Student: The target is the protein component of ribonuclease P from Gammaproteobacteria: MTNAVSALSLPKCARLLHSSEFNKVFQDTRLRVSKSAFLVLGNRNDLNRSRLGLIIGRKVASSAVKRNSIKRIIRESFRHISLESLDIIVLARPSSINFAKADLRGILDTLFIELKSKSRHL
The starting binder is a nanobody, numbered sequentially rather than by an antibody scheme: QVKLEESGGGLVQAGGSLRLSCAASGRTSGIDMSGWFRQTPGKERELVAAIFIGEDVTHYADSVKGRFTISRDNAKSTVYLQMNSLKPEDTAVYYCAARGRSTFRYYWGPGTQVTVSS

Computed backbone of the complex, before any changes:
């Protein structure tokens, strides 16, 4: 069984960690998809891997537990899709707290599939 | 097209506050992001804060988190940057920016100088 939460965590090399990395995506965005609880921005990178950045503010969820729950769902969806050399940022809307976990996962899976499709036209 | 005009810059002592304003005019309905960038001589322009219009989402550079707050008055098509606990390192020209939803094209204001003295 490969379903341990720590085993589902993204390694640092698959994350956007610093403001400069987020800034690069913001300044040169080429992909935008949105649906219900989430907005996803992205662009091609020069790496052999994709990287994920998360923006979930206190306005979205005041509880750190709830913010971490939403982060975990996003990371799990990202791990299961095969994206090619993209730096992406997922921004959670305030409405995300009103969805059940399964619904959030379905939304993200749909968004990442659409993102993958659009990325082929870069 | 979109025209941006900043105001509220100036000289302030360290620890003080300033509020920058950016009034947008023209075809603003196609803008999905507004924000503030800053630039010091010899360095690249860096994002300070962004607000994603219609998404109710904001983002801040690590160096300003907890001190700066971006907000928007939808009725006035005006974006604000409240800058508290200012440090000499915040000294820069601050540029208002807006980005087209479908084009990803940035529109820039002329910039406003913020100088923080010790």
């Amino acid at each position: 069984m490969t379903n341990a939460v720590s085993a589902l965590s993204l390694p640092k090399c698959a994350r956007l960690l610093h403001s400069s990395e987020f800034n690069k995506v913001f300044q040169d965005t080429r992909l935008r998809v949105s649906k219900s609880a989430f907005l996803v921005l992205g662009n091609r990178n020069d790496l052999n891997r994709s990287r994920l950045g998360l923006i979930i503010g206190r306005k979205v969820a005041s509880s750190a537990v709830k913010r971490n729950s939403i982060k975990r769902i996003i990371r799990e969806s990202f791990r299961h899709i095969s994206l090619e050399s993209l730096d992406i940022i997922v921004l959670a809307r305030p409405s995300s707290i009103n969805f059940a976990k399964a619904d959030l996962r379905g939304i993200l899976d749909t968004l990442f599939i659409e993102l993958k499709s659009k990325s082929r036209h870069l | 097209q979109v025209k941006l005009e900043e105001s509220g810059g100036g000289l302030v002592q360290a620890g003080g506050s300033l509020r920058l304003s950016c009034a947008a005019s023209g075809r603003t309905s196609g803008i999905d992001m507004s924000g503030w960038f800053r630039q010091t001589p010899g360095k690249e322009r860096e994002l300070v804060a962004a607000i994603f219009i219609g998404e109710d989402v904001t983002h801040y550079a690590d160096s300003v988190k907890g001190r700066f707050t971006i907000s928007r008055d939808n009725a006035k098509s005006t974006v604000y940057l409240q800058m508290n606990s200012l440090k000499p390192e915040d000294t820069a020209v601050y540029y208002c920016a807006a980005r087209g939803r479908s084009t990803f094209r940035y529109y820039w204001g002329p910039g406003t100088q913020v100088t923080v003295s010790s």
Where do they meet?

Tutor: The target offers a helix bearing F22, N23, F26 and Q27, the following stretch from T29 to R32, and a hydrophobic patch of L39, L41, I55 and L91 near R93. All structures and binding effects here are computed predictions, not experimental findings. Each variant is compared with the reference, the best design so far. Substitutions are in the binder, and the residues they contact are the target's.

Student: R99 in CDR3 hydrogen-bonds to T29 and the F26 backbone. What does R99T do?

Tutor: Predicted affinity falls, and no reliable pose emerges. Threonine may be too short to reach those partners.

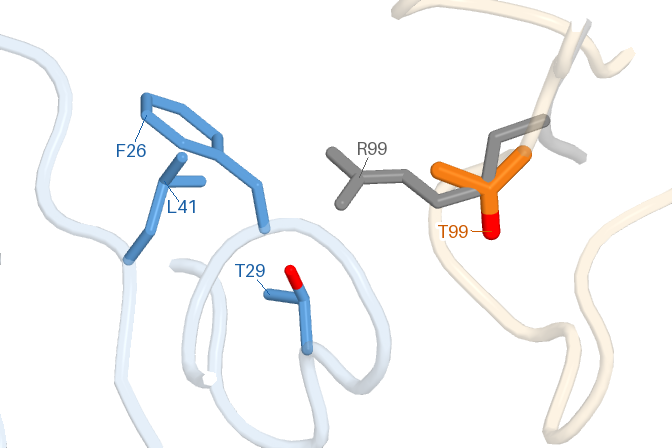
R99T beside target F26, T29 and L41, with the old side chain gray, the new orange and the target blue, as in all close-ups. Only one of the repeated predictions is pictured each time, with dashes for its possible hydrogen bonds; the text counts only contacts that most of the models share.

Student: What about R99Y with E55Q and V57I in CDR2? E55 forms salt bridges with R32 and R93, and V57 touches L91 and R93.

Tutor: The modelled interaction gets much weaker, leaving the pose uncertain. Lost charge pairing could contribute, but no substitution is isolated.

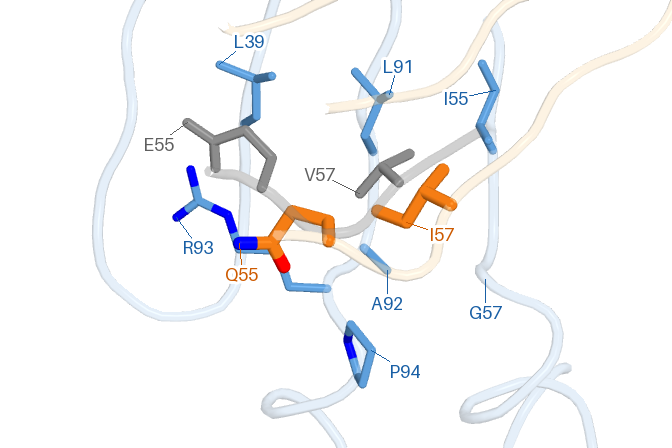
V57I and E55Q near target L39, L91 and R93.

Student: Suppose R99Q accompanies D56G, at a CDR2 residue resting against P94?

Tutor: Predicted affinity is lower, with no dependable structure to explain it. Glycine may loosen the loop, or glutamine may miss arginine's hydrogen bonds.

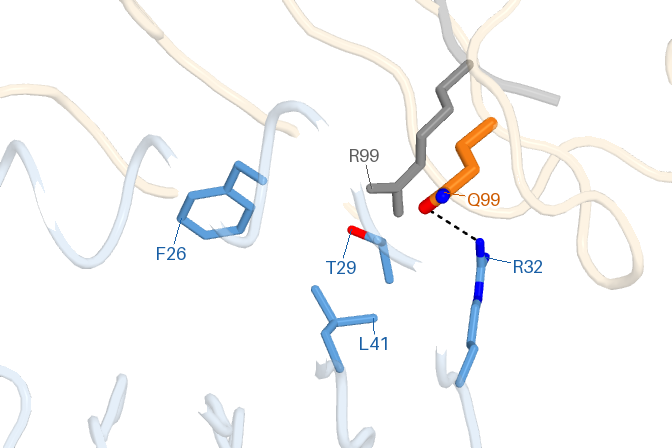
R99Q near target F26, T29 and R32.

Student: F52 in CDR2 meets F26, L39, L41 and L91, while F104 in CDR3 lies along T29 through R32. How do F52Y, E55D and F104I fare?

Tutor: Together they are expected to reduce affinity sharply. The placement is unresolved, though a hydroxyl could be costly in that hydrophobic patch.

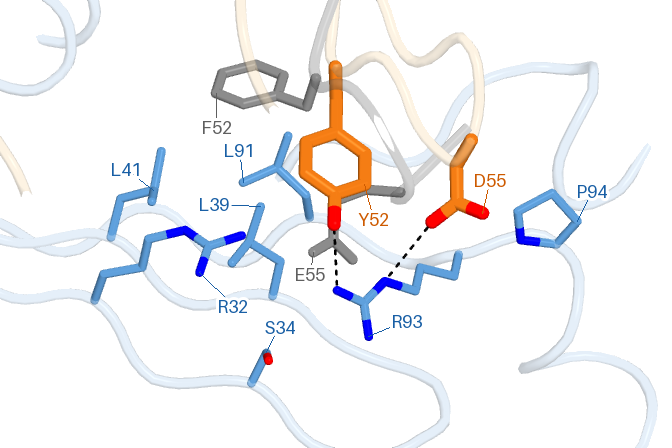
F52Y and E55D near target R32, L39, L41 and L91.

Student: And F52R with V57H, both at positions touching L91?

Tutor: Predicted affinity falls steeply, and the binder finds no settled position. Putting charged or polar groups against leucines is a plausible cause.

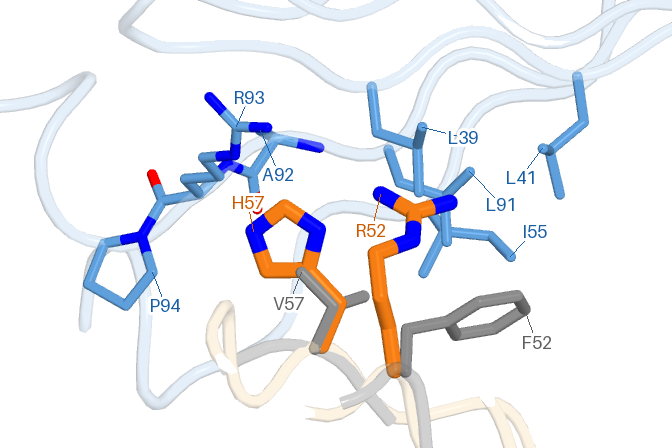
F52R and V57H near target L39, L41 and L91, with the variant laid onto the earlier pose.

Student: T58 in CDR2 only grazes I55. What happens with T58S plus F104Y?

Tutor: The modelled interaction is far weaker. With no trustworthy pose, this pair alone cannot show which is responsible.

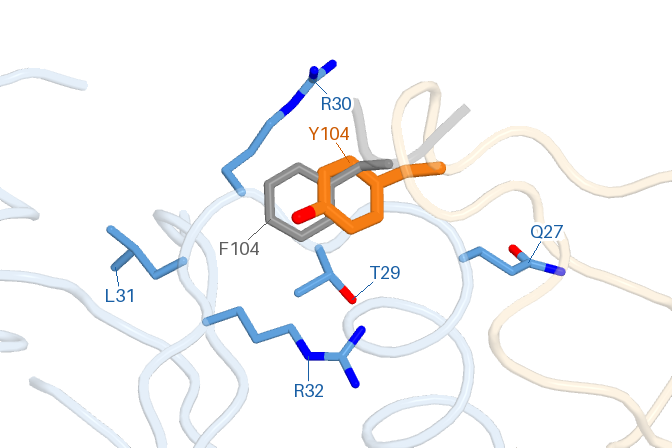
F104Y beside target T29, R30, L31 and R32.

Student: D32 in CDR1 forms a salt bridge with the target's R32. How about D32E with R99N?

Tutor: Predicted affinity drops, and the geometry is unclear. Glutamate keeps the charge, so suspicion leans toward asparagine's shorter reach, without proof.

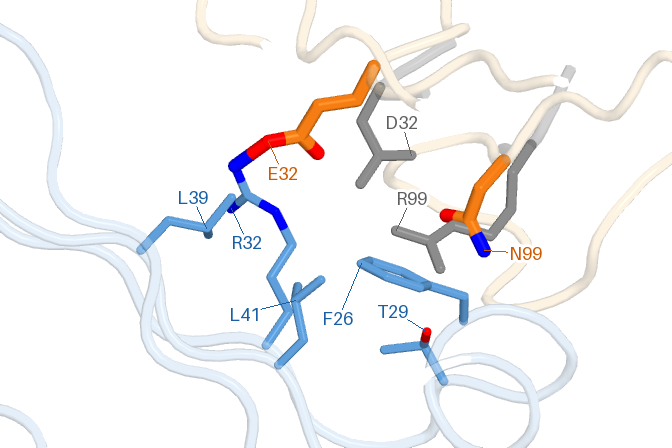
R99N and D32E near target F26, T29 and R32.

Student: Y106 in CDR3 touches Q27 and hydrogen-bonds to the F26 backbone. What of F104T with Y106W?

Tutor: Predicted affinity is essentially unchanged, so the starting design remains the reference. T104 touches only T29, W106 keeps the backbone bond, and binder M33 gains contact with F26, while E55 loses its bridge to R32. Gains and losses may cancel.

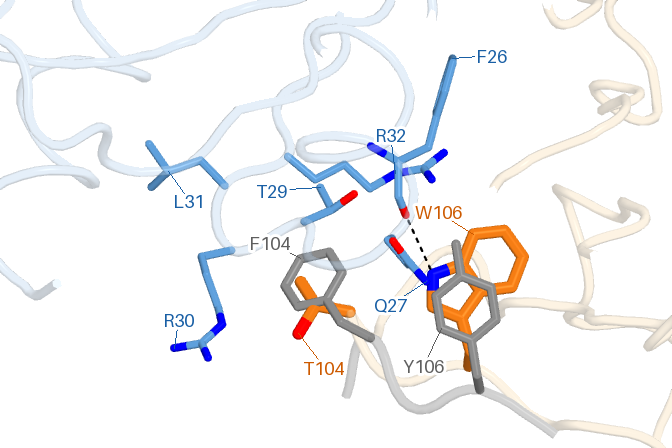
F104T and Y106W beside target F26, Q27 and T29 through R32.

Student: And F104Y alone, on the ring lying along T29 through R32?

Tutor: It is expected to reduce affinity greatly, with no credible pose. The hydroxyl may not fit there, and it could account for the earlier result without T58S.

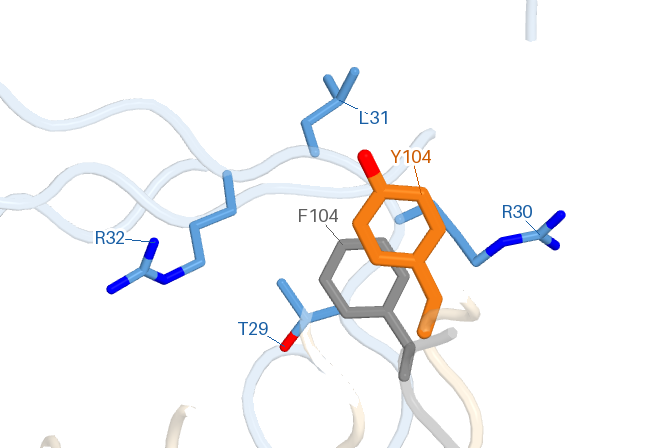
F104Y against target T29 through R32.

Student: What if D32E, V57I and F104L are combined, changing contacts with R32, L91 and the T29 stretch?

Tutor: Predicted affinity rises greatly, and this becomes the reference. E32 keeps the salt bridge, I57 lightly brushes the L91 region, and L104 meets T29, R30 and R32. Binder D62 gains a hydrogen bond to the S19 backbone, although E55 loses its R32 bridge. The binder may seat better overall, but no single substitution earns the credit.

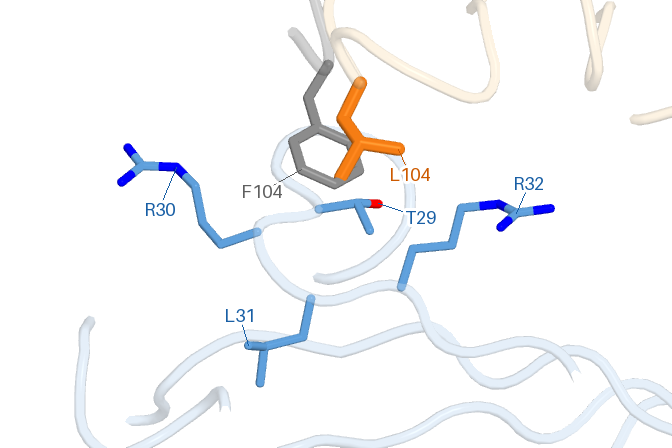
F104L beside target T29 through R32.

Student: H59 in CDR2 now contacts F22, F26 and I55. What does H59F do?

Tutor: It is expected to enhance affinity and is carried forward. F59 keeps those neighbours and adds S19. A nonpolar ring probably suits this aromatic, hydrophobic surface better than histidine does.

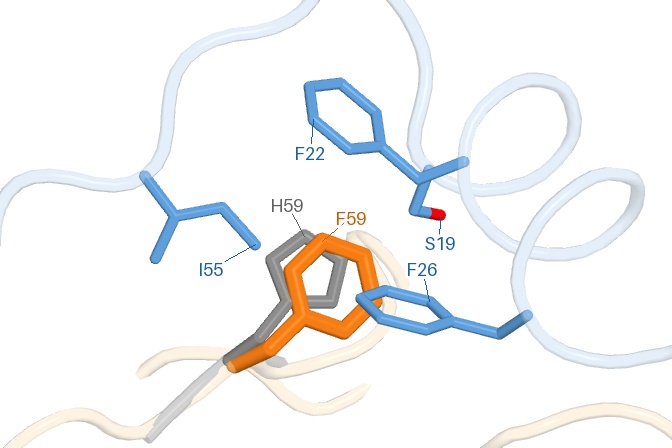
H59F among target S19, F22, F26 and I55.

Student: R101 in CDR3 sits near the like-charged R32. What about R101K?

Tutor: Predicted affinity holds about level, so R101 stays. Lysine touches R32 but is still positive, so any repulsion presumably persists.

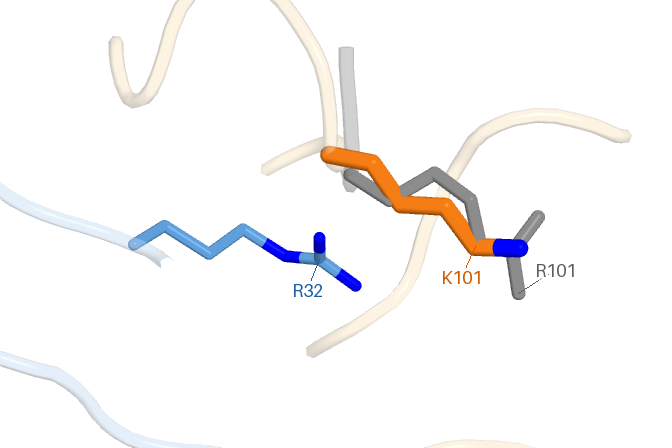
R101K beside target R32.

Student: And L104V, where leucine touches T29, R30 and R32?

Tutor: The modelled interaction gets weaker. Valine reaches only T29, apparently too short to span the stretch.

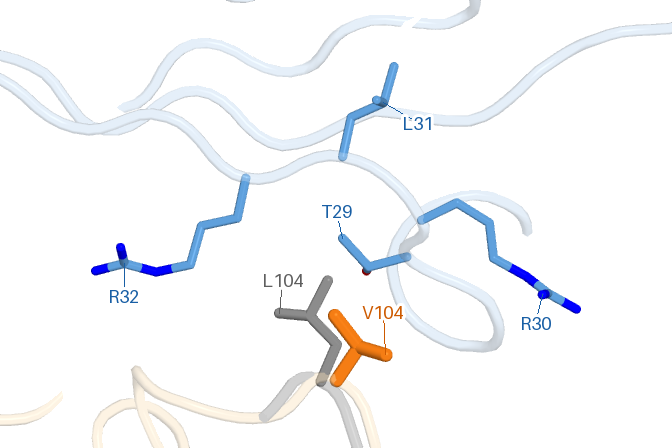
L104V beside target T29 through R32.

Student: M33 in CDR1 lies against F26, and R99 still bonds to T29 and the F26 backbone. How does M33Y with R99L fare?

Tutor: Predicted affinity is higher, and both enter the reference. Y33 contacts F26 and L41 and hydrogen-bonds to the F26 backbone, while L99 rests against T29. E55 loses its R93 bridge. Tyrosine may take over arginine's backbone bond, which would explain why R99 is replaceable here, though neither substitution is tested alone.

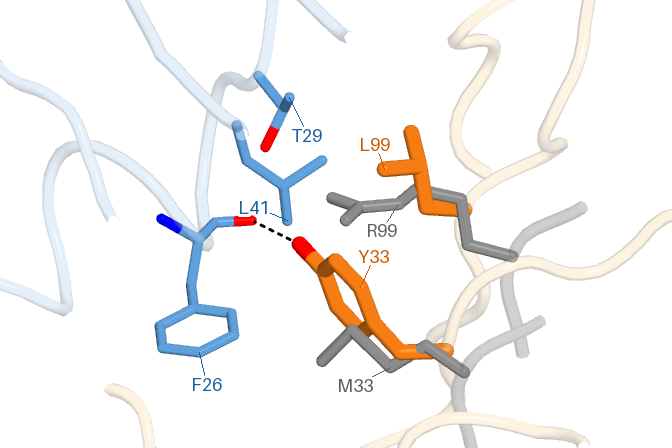
M33Y and R99L near target F26, T29 and L41.

Student: Besides those Y33 contacts, L104 now meets R30 through R32, and Y106 bonds to T29 and the backbone of F26, D28 and T29. What about Y33I, L104K and Y106F?

Tutor: Predicted affinity falls a long way, and the pose is undetermined. Both hydroxyls vanish and a positive charge arrives near arginines; any of these could matter.

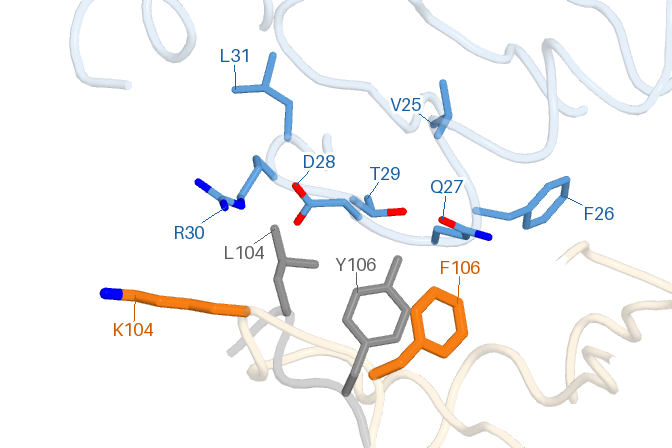
Y106F and L104K near target F26 through L31, with the variant laid onto the earlier pose.

Student: And F59I, L104T and Y106D, changing the ring beside F22 and F26 along with those same CDR3 contacts?

Tutor: The modelled interaction becomes much weaker, and the binder shifts. I59 retains only F26, T104 has no steady partner, and Y33 loses its backbone bond. D106 pairs with R32 as E32 moves to R93, but these salt bridges apparently cannot repay the lost packing.

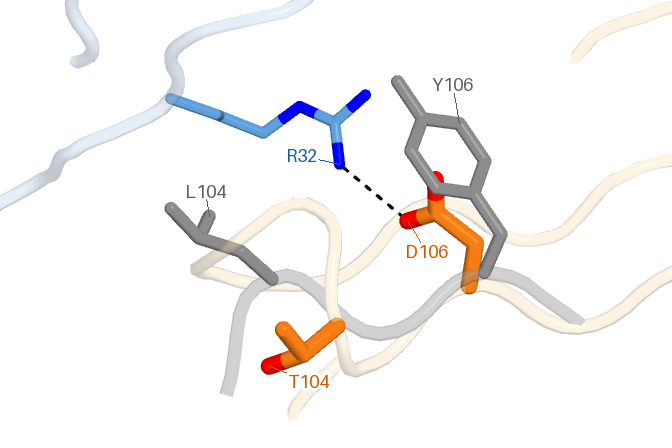
Y106D and L104T near target R32, with the old binder laid onto the new pose.

Student: What does L104S alone do to the contact along R30 through R32?

Tutor: Predicted affinity is lower. Serine only skims T29 and R32, probably leaving too much surface uncovered, even though Y33 gains a bond to T29 and E55 recovers its R93 bridge.

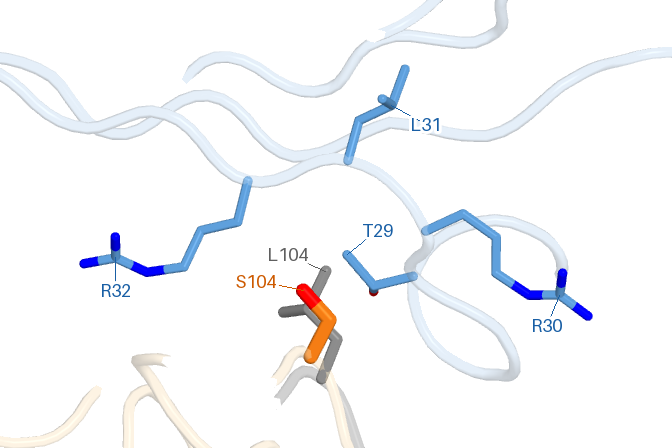
L104S beside target T29 through R32.

Student: Which design is best overall?

Tutor: The one carrying D32E, M33Y, V57I, H59F, R99L and F104L, with a confidently modelled interface and far higher predicted affinity than the start: QVKLEESGGGLVQAGGSLRLSCAASGRTSGIEYSGWFRQTPGKERELVAAIFIGEDITFYADSVKGRFTISRDNAKSTVYLQMNSLKPEDTAVYYCAALGRSTLRYYWGPGTQVTVSS

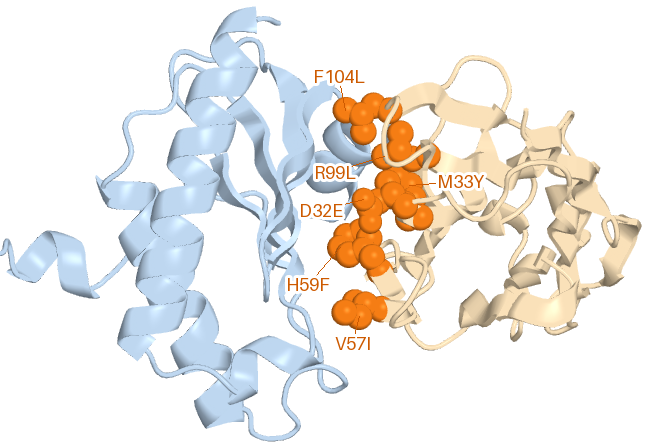
The final complex, target pale blue and binder pale orange, with side chains that differ from the start as orange spheres.

Student: So what does this target want from a binder?

Tutor: The predictions favor hydrophobic cover around the target's F26 and neighbouring patch, supplied by binder Y33, F52 and F59 with framework F37 and L47. They favor hydrogen-bond donors at 33 and 106 for the exposed backbone, an acid at 32 facing R32, and leucine at 104 along R30 through R32. Leucine at 99 is supported only alongside Y33. They disfavor tyrosine at 104, valine or serine in place of L104, and losing R99 with nothing to inherit its backbone bond. Less certainly, since the evidence comes from combined substitutions, they argue against polar groups at 52 and against trading aromatic packing for salt bridges.